A tryptophan set between two glycines in a loop is the most distinctive residue of this site on a DUF1905 domain-containing protein from Alphaproteobacteria. The binder was a nanobody, numbered here sequentially along its chain. All structures and binding changes described are a computational model's predictions, not experimental observations.

Target sequence: MSSDIPPLAHIRFTGTVIEWRGPAPFFFIAVPSDLVETVRRAARLASYGWGVVPVQASVNDTAFTTSLFPKDGGYLLPLKVVVRKNAGIALGDTVTVDIQVAGKDGM

Starting nanobody: EVQLVESGGGVVQPGRSLRLSCAASGFTDDIYIMHWVRQAPGKGLEWIGNIILSISTAYNPSLKSLVTISRDDSTNTLYLQMNSLRAEDTAIYYCARTPLGGEPSLEDLDSWGKGTLVTVSS

Here is the predicted structure of the unmutated complex.
């Protein structure tokens, strides 16, 4: 069941799996532009000061923890191999995304 | 076994620039967050900034105009470019790593280099 502490932000959207190639391919989903400020405000309220935002996420009902990365004024949700395999998703797929930014104690 | 080795420190005059390197090896994960942190004599640790892969950077706002973090996309080599150095920039400079999903805290940096000393002096 849900945590007793409400999240500082809870966003839901559909997104497309995208790729960045470095030495190896890496996969992400971009947070839609109209939800970016919701994430940024939650990060400020939690005093997350390093640009990255720790989150509880799910894609197509596969849950995981990770961090959102700041990029070009927005955020990227990284998808590790194990998450992609468990969720059965690949490059170019459209998926349902749920992201929660947890509050710290005493918020 | 993760190893982080900083280099490029030394004595420099105020107003000059310096580029530090961090050679990283032994990583098993493909995605990680790399940081630069410094400690001036008699002071606590100060976070300078971080980089994720070669695509995302963030900086301590008080240092943002003076530093640039970059990464060679073909290796695990991390760089810190420092400009307009001042005496207060004298410190041991460390590179370090954070896992994804952890709280952003200096106490959660799980791998550290030995550091490289930068002395800014006339």
């Amino acid at each position: 069941m849900s945590s007793d502490i409400p999240p500082l932000a809870h966003i839901r959207f559909t997104g497309t799996v995208i790729e960045w190639r470095g030495p190896a391919p890496f996969f992400f989903i971009a947070v839609p532009s109209d939800l970016v400020e919701t994430v940024r405000r939650a990060a400020r309220l939690a005093s997350y000061g390093w640009g990255v935002v720790p989150v509880q996420a799910s894609v197509n009902d596969t849950a995981f923890t990770t961090s959102l990365f700041p990029k070009d004024g927005g955020y990227l949700l990284p998808l590790k191999v194990v998450v992609r395999k468990n969720a059965g998703i690949a490059l170019g797929d459209t998926v349902t995304v749920d992201i929660q930014v947890a509050g710290k104690d005493g918020m | 076994e993760v190893q982080l080795v900083e280099s490029g420190g030394g004595v420099v005059q105020p107003g000059r620039s310096l580029r530090l390197s961090c050679a990283a090896s032994g990583f098993t994960d493909d995605i990680y967050i790399m940081h630069w942190v410094r400690q001036a004599p008699g002071k606590g640790l100060e976070w300078i900034g971080n980089i994720i892969l070669s695509i995302s950077t963030a900086y301590n706002p008080s240092l943002k105009s003076l530093v640039t973090i970059s990464r060679d996309d073909s290796t695990n080599t991390l760089y810190l470019q420092m400009n307009s150095l001042r005496a207060e920039d004298t410190a041991i400079y460390y590179c370090a790593r954070t896992p994804l999903g952890g709280e952003p805290s200096l106490e959660d940096l799980d791998s550290w280099g030995k550091g490289t000393l930068v002395t800014v002096s006339s």

Initially, the binder's His35, Trp47, Pro104, Leu106 and Leu109 gathered around that tryptophan, the target's Trp50. CDR1 and CDR2 covered an aromatic patch on the target's strands, made of Trp20, Phe26, Phe28 and Phe69. Each round mutated the best design so far, and only improvements were carried forward.

## Round 1: Gly101

Glycine 101, whose backbone hydrogen-bonded to the target's Ser67, was changed to tyrosine. The predicted effect was unfavorable for binding. The tyrosine lay against target Thr66, but the hydrogen bond was gone and binder Leu106 left target Trp50. The loop may need glycine's flexibility to make that bond.

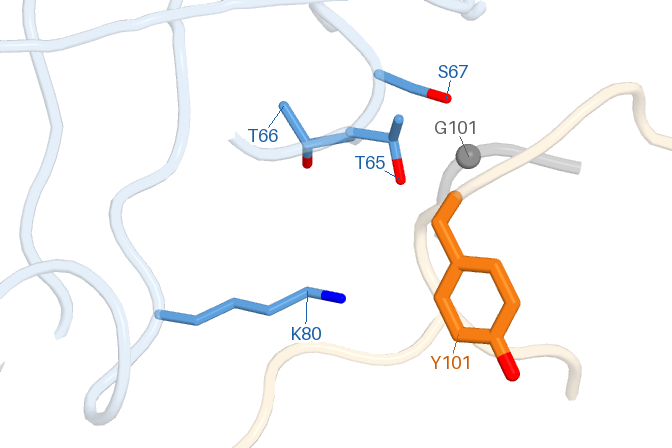
Glycine 101 (gray) to tyrosine (orange), with target residues including Thr66 and Ser67 in blue. Throughout, dashed lines are the polar contacts of just the one model drawn; a bond that most other predictions lack is treated as absent in the text.

## Round 2: Ile31 and Asn50

Isoleucine 31 to methionine came with asparagine 50 to isoleucine. The former had touched target Phe26 and Phe69, while the latter hydrogen-bonded to target Trp50's backbone. Basically, the pair pushed predicted binding sharply downward. No reliable pose emerged. Isoleucine's side chain cannot replace asparagine's hydrogen bond, though either mutation could be responsible.

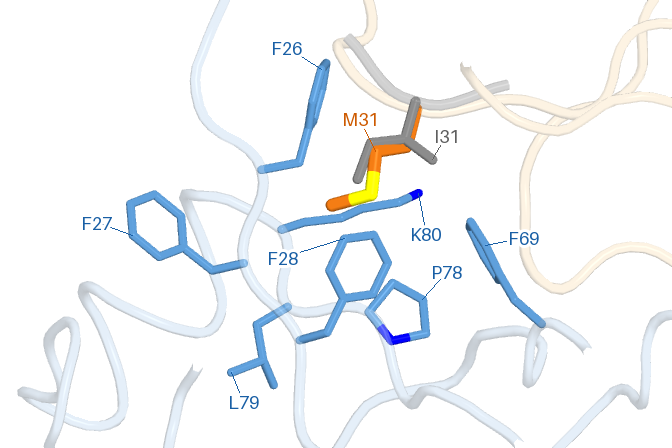
Isoleucine 31 to methionine, near target Phe26, Phe28 and Phe69.

## Round 3: Ile52 and Ile55

Next came isoleucine 52 to glutamate and isoleucine 55 to leucine. Ile52 had touched target Val52 and Phe69; Ile55 met target Trp20 and Phe28, its backbone bonding to Lys71. Predicted affinity afterward was greatly reduced, and the binder's placement was uncertain. Burying a charge among hydrophobic residues seems the likelier culprit.

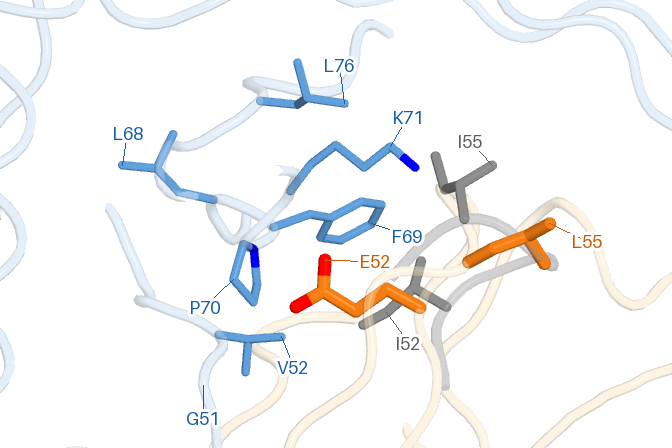
Isoleucine 52 to glutamate and isoleucine 55 to leucine, laid onto the earlier pose beside target Val52, Phe69 and Lys71.

## Round 4: Ser56

Serine 56, hydrogen-bonded to the backbone of target Pro70, was changed to aspartate. This was expected to make binding weaker. The geometry was unresolved, but proline's backbone offers only an acceptor, which a hydroxyl can satisfy and a carboxylate cannot.

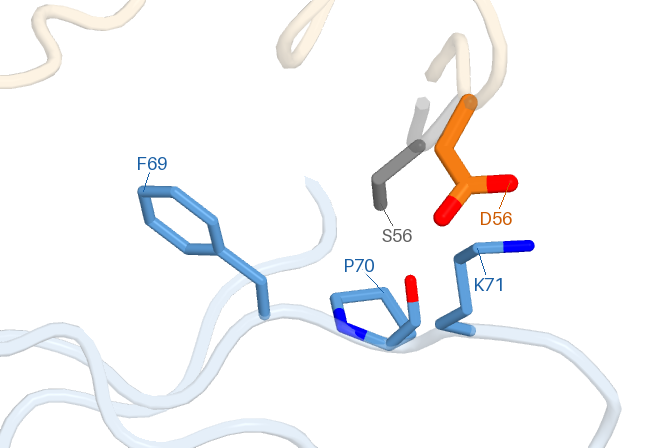
Serine 56 to aspartate, with target Phe69, Pro70 and Lys71.

## Round 5: Ala58 and Ser105

Alanine 58 to tyrosine was paired with serine 105 to threonine. Both old residues had grazed target Trp50, and the alanine also Gly51. The computed effect was favorable, and both mutations were kept. Tyr58 rested against target Trp50 and Gly51, while Thr105 stayed marginal and binder Leu109 lost contact with the tryptophan. The larger ring plausibly filled empty space, although its contribution was not isolated.

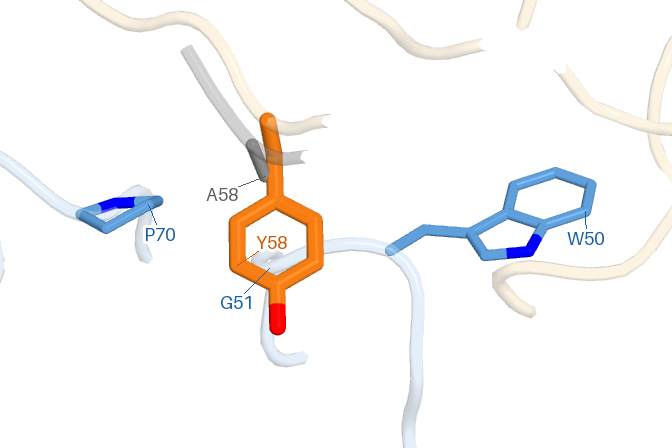
Alanine 58 to tyrosine, with target Trp50, Gly51 and Pro70.

## Round 6: Asp29 and Tyr58

Aspartate 29 to phenylalanine and tyrosine 58 to asparagine replaced, respectively, a salt-bridge partner of target Lys80 and the ring against target Trp50 and Gly51. Together they drove modelled binding far down. The complex could not be placed with confidence; losing the charge, the ring or both could explain the drop.

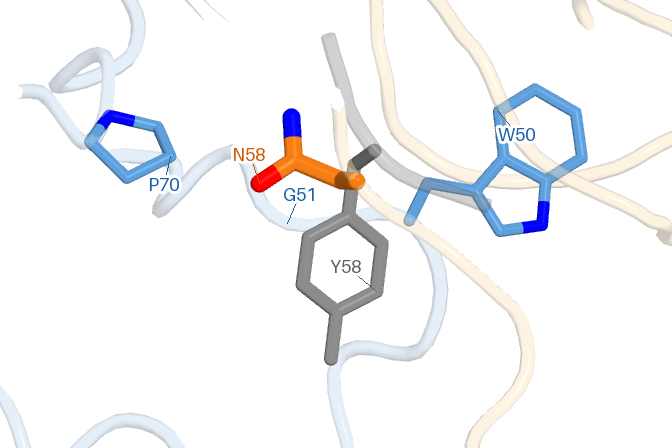
Tyrosine 58 to asparagine, beside target Trp50 and Gly51.

## Round 7: Leu100

Leucine 100, then nestled against target Pro78 and Lys80, was changed to tyrosine. Computed affinity fell steeply. With no dependable structure to inspect, I can only suspect that the longer, rigid ring did not fit leucine's space.

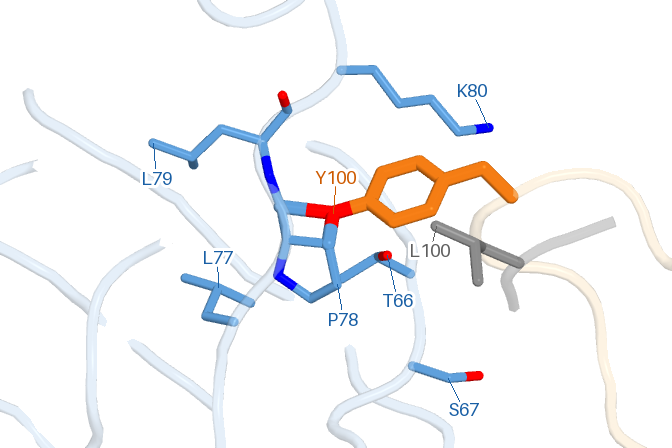
Leucine 100 to tyrosine, near target Pro78 and Lys80.

## Round 8: His35 and Ile55

Histidine 35 to glutamate accompanied isoleucine 55 to tyrosine. His35 had touched target Trp50, and Ile55 target Trp20, Phe28 and Phe69, besides bonding to Lys71. Adding these was predicted to make binding much weaker. No convincing pose remained. A charge beside the indole or crowding in the aromatic patch might be to blame.

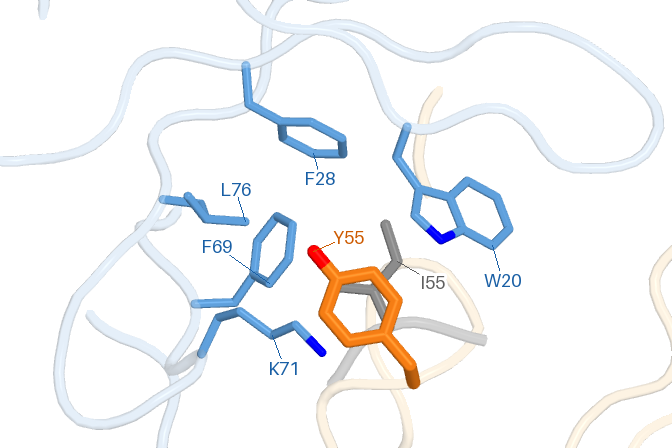
Isoleucine 55 to tyrosine, laid onto the earlier pose among target Trp20, Phe28 and Phe69.

## Round 9: Asp30 and Ser54

This round combined aspartate 30 to tyrosine with serine 54 to glutamate. Asp30 had touched target Lys80 and hydrogen-bonded to Val81's backbone; Ser54 lay against target Trp20. The predicted effect was strongly unfavorable, and the arrangement was left unclear. Possibly the aspartate's hydrogen bond was missed, or glutamate suited the aromatic surface poorly.

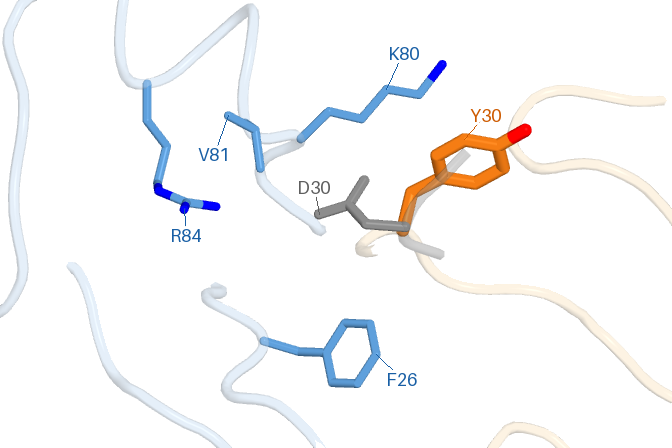
Aspartate 30 to tyrosine, near target Lys80, Val81 and Arg84.

## Round 10: Gly101

Glycine 101, still bonded through its backbone to target Ser67, was changed to arginine. Basically, this pushed predicted binding downward. The bond disappeared, and the new positive charge sat near target Lys80. Binder Leu100 traded that lysine for target Phe69, and binder Ile55 lost its bond to target Lys71. Repulsion may have contributed, but tyrosine's similar result suggests that bulk itself is unwelcome.

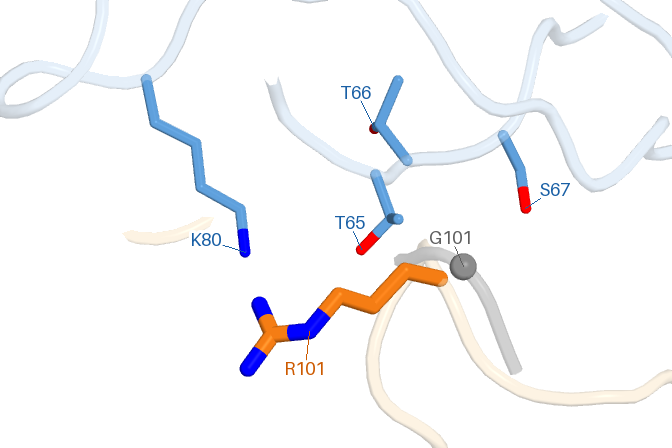
Glycine 101 to arginine, with target Ser67 and Lys80.

## Round 11: Thr98 and Asp108

Threonine 98 to histidine and aspartate 108 to glycine altered CDR3 residues with no persistent target contact. Predicted affinity improved, and both were carried forward. His98 brushed target Trp50 and Val52, while Gly108 stayed clear. Binder Leu109 regained target Trp50, and binder Asp73 left target Trp20. The loop may have settled better, though neither mutation can be credited alone.

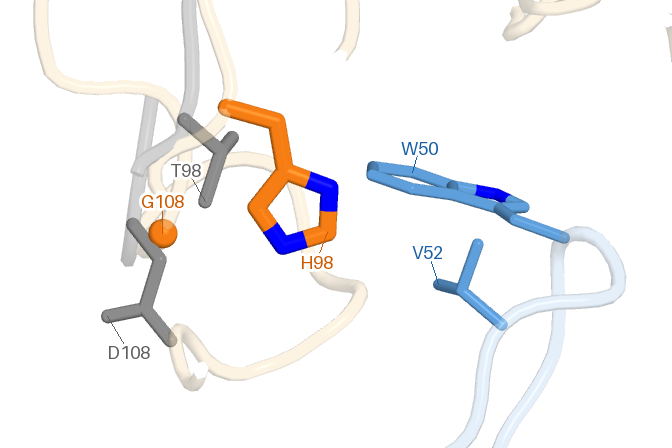
Threonine 98 to histidine and aspartate 108 to glycine, with target Trp50 and Val52.

## Round 12: Asp29

Aspartate 29 to phenylalanine was now tried alone. The aspartate had leaned on target Lys80 and formed a salt bridge with it. The mutation was expected to weaken binding greatly. Phe29 found no lasting partner. Other hydrophobic contacts shifted, with gains and losses, and binder Ile55's bond to target Lys71 broke. The salt bridge probably helped hold the binder in register.

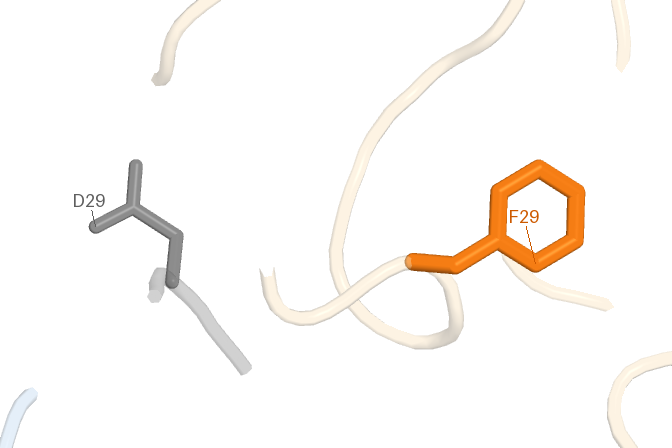
Aspartate 29 to phenylalanine, with the old binder laid onto the new pose and no target residue close enough to draw.

## Round 13: Asn50 and Pro104

Asparagine 50 to leucine came with proline 104 to threonine. The asparagine had bonded to target Trp50's backbone, and the proline fitted against target Tyr48, Trp50 and Pro54. The modelled effect was very unfavorable. Leu50 touched the tryptophan without bonding to it; Thr104 left it and hydrogen-bonded to target Gly49's backbone. Extra packing elsewhere apparently could not make up for the altered grip on this loop.

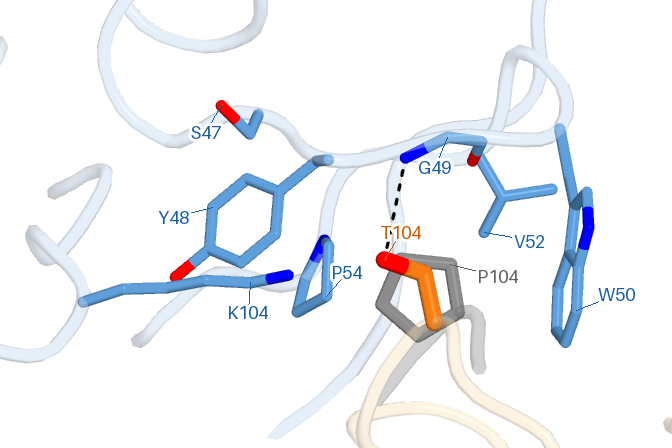
Proline 104 to threonine, among target Tyr48, Gly49, Trp50 and Pro54.

## Round 14: Ser54

Serine 54, resting on target Trp20, was changed to leucine. This moved computed binding downward. Despite its size, leucine only skimmed the ring, and among several shifts binder Ile55 lost its bond to target Lys71. A small residue may suit this turn, which would also fit the earlier glutamate result.

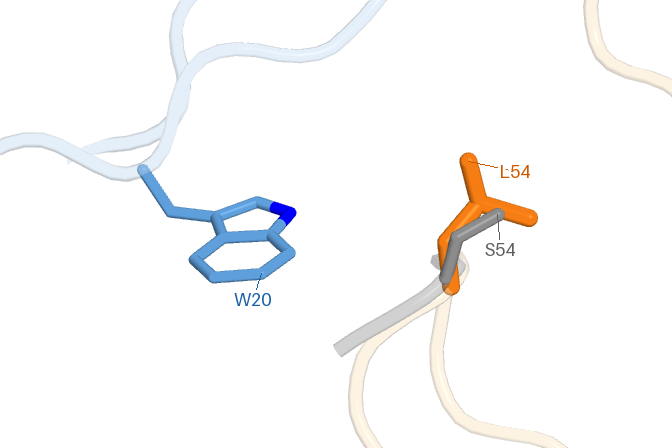
Serine 54 to leucine, beside target Trp20.

## Round 15: Leu53 and Pro104

Leucine 53 to asparagine was combined with proline 104 to serine. The leucine had covered target Trp20 and Phe26, the proline target Tyr48, Trp50 and Pro54. Predicted affinity afterward was much reduced. Asn53 kept only target Phe26; Ser104 kept target Trp50 and bonded to Val52's backbone. The new hydrogen bond was probably poor compensation for the hydrophobic contact lost at both positions.

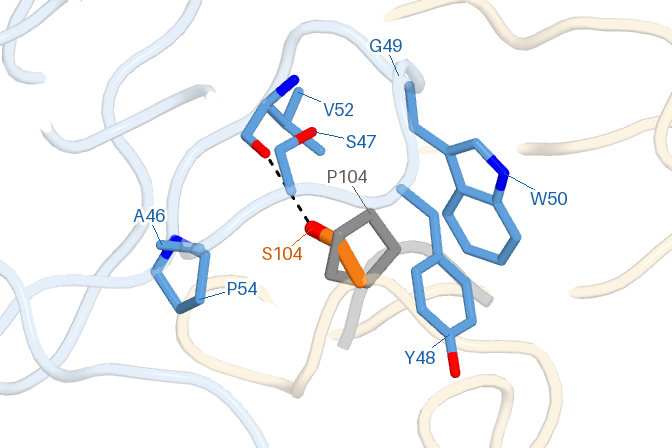
Proline 104 to serine, near target Tyr48, Trp50, Val52 and Pro54.

## Round 16: Asp29 and Asn50

Aspartate 29 to tryptophan and asparagine 50 to tyrosine replaced the partners of target Lys80 and target Trp50's backbone. Adding both was predicted to loosen binding. Trp29 merely grazed target Phe26, whereas Tyr50 packed against target Trp50 and Val52 and bonded to their backbones. The lost salt bridge probably hurt; tyrosine may have softened the loss, but was never tried alone.

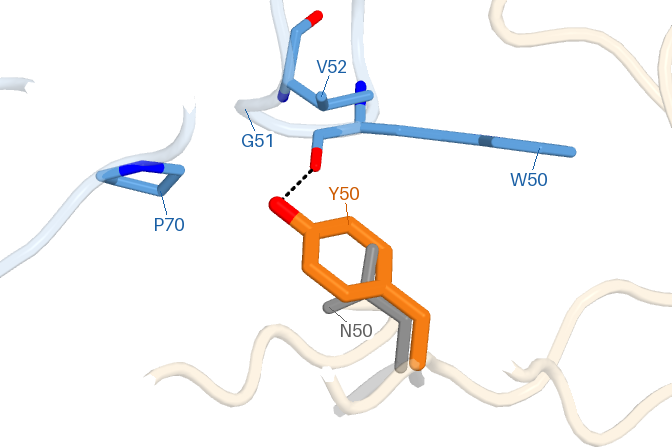
Asparagine 50 to tyrosine, with target Trp50, Gly51 and Val52.

## Round 17: Pro99

Proline 99, which made no sustained target contact, was changed to glutamate. The predicted effect was favorable, and the mutation was kept. Glu99 found no steady partner either, while binder Ser54 and Ile55 lost packing against target Trp20 and Lys71, respectively. The contacts do not explain this gain.

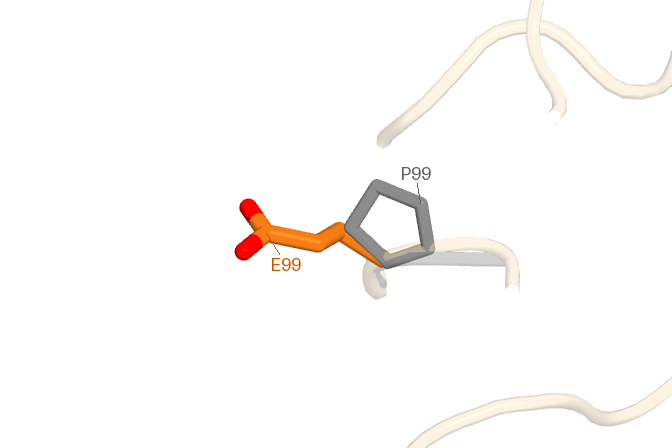
Proline 99 to glutamate, with no target residue near enough to draw.

## Round 18: Pro104

Proline 104, still seated against target Tyr48, Trp50 and Pro54, was changed to tyrosine. This pushed modelled binding steeply downward. The ring exchanged target Tyr48 for Val52 and hydrogen-bonded to target Ser67. Meanwhile binder Gly101 and Ile55 lost their backbone bonds, and binder Glu103 its salt bridge to target Lys104. As the threonine and serine variants also suggested, proline's compact rigidity probably organizes CDR3.

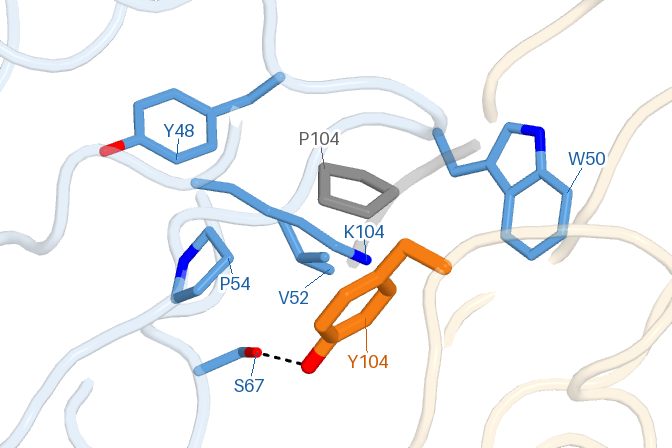
Proline 104 to tyrosine, with target Tyr48, Trp50, Ser67 and Lys104.

## What this target wants

The best design came from round 17, with a confidently modelled interface and predicted binding far better than the start's. It carried alanine 58 to tyrosine, threonine 98 to histidine, proline 99 to glutamate, serine 105 to threonine and aspartate 108 to glycine.

Final nanobody: EVQLVESGGGVVQPGRSLRLSCAASGFTDDIYIMHWVRQAPGKGLEWIGNIILSISTYYNPSLKSLVTISRDDSTNTLYLQMNSLRAEDTAIYYCARHELGGEPTLEGLDSWGKGTLVTVSS

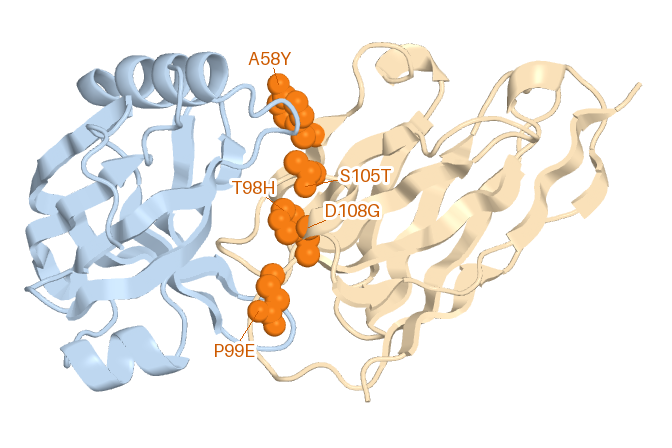
The final complex, with the target pale blue, the binder pale orange and the mutated side chains as orange spheres.

The predictions favor enclosing target Trp50 with the binder's His35, Trp47, Leu106 and Leu109, an aromatic ring at 58 and proline at 104. Over the target's aromatic strands they favor aliphatic side chains at binder positions 31, 52, 53 and 55, although that evidence came from paired mutations. Leucine suits position 100, beside target Pro78.

They also favor hydrogen-bond donors at binder positions 50 and 56 for the target's backbone, glycine at 101, a small residue at 54, and acidic residues at 29 and perhaps 30, near target Lys80. The backbone bonds from binder Ile55 to target Lys71 and from binder Gly101 to target Ser67 appear worth preserving.

The changes to avoid are extra bulk at binder positions 100, 101 and 104, charges against the hydrophobic surfaces, and positive charge near target Lys80. Every predicted gain came from mutating residues that had little or no target contact, leaving the established interface residues in place.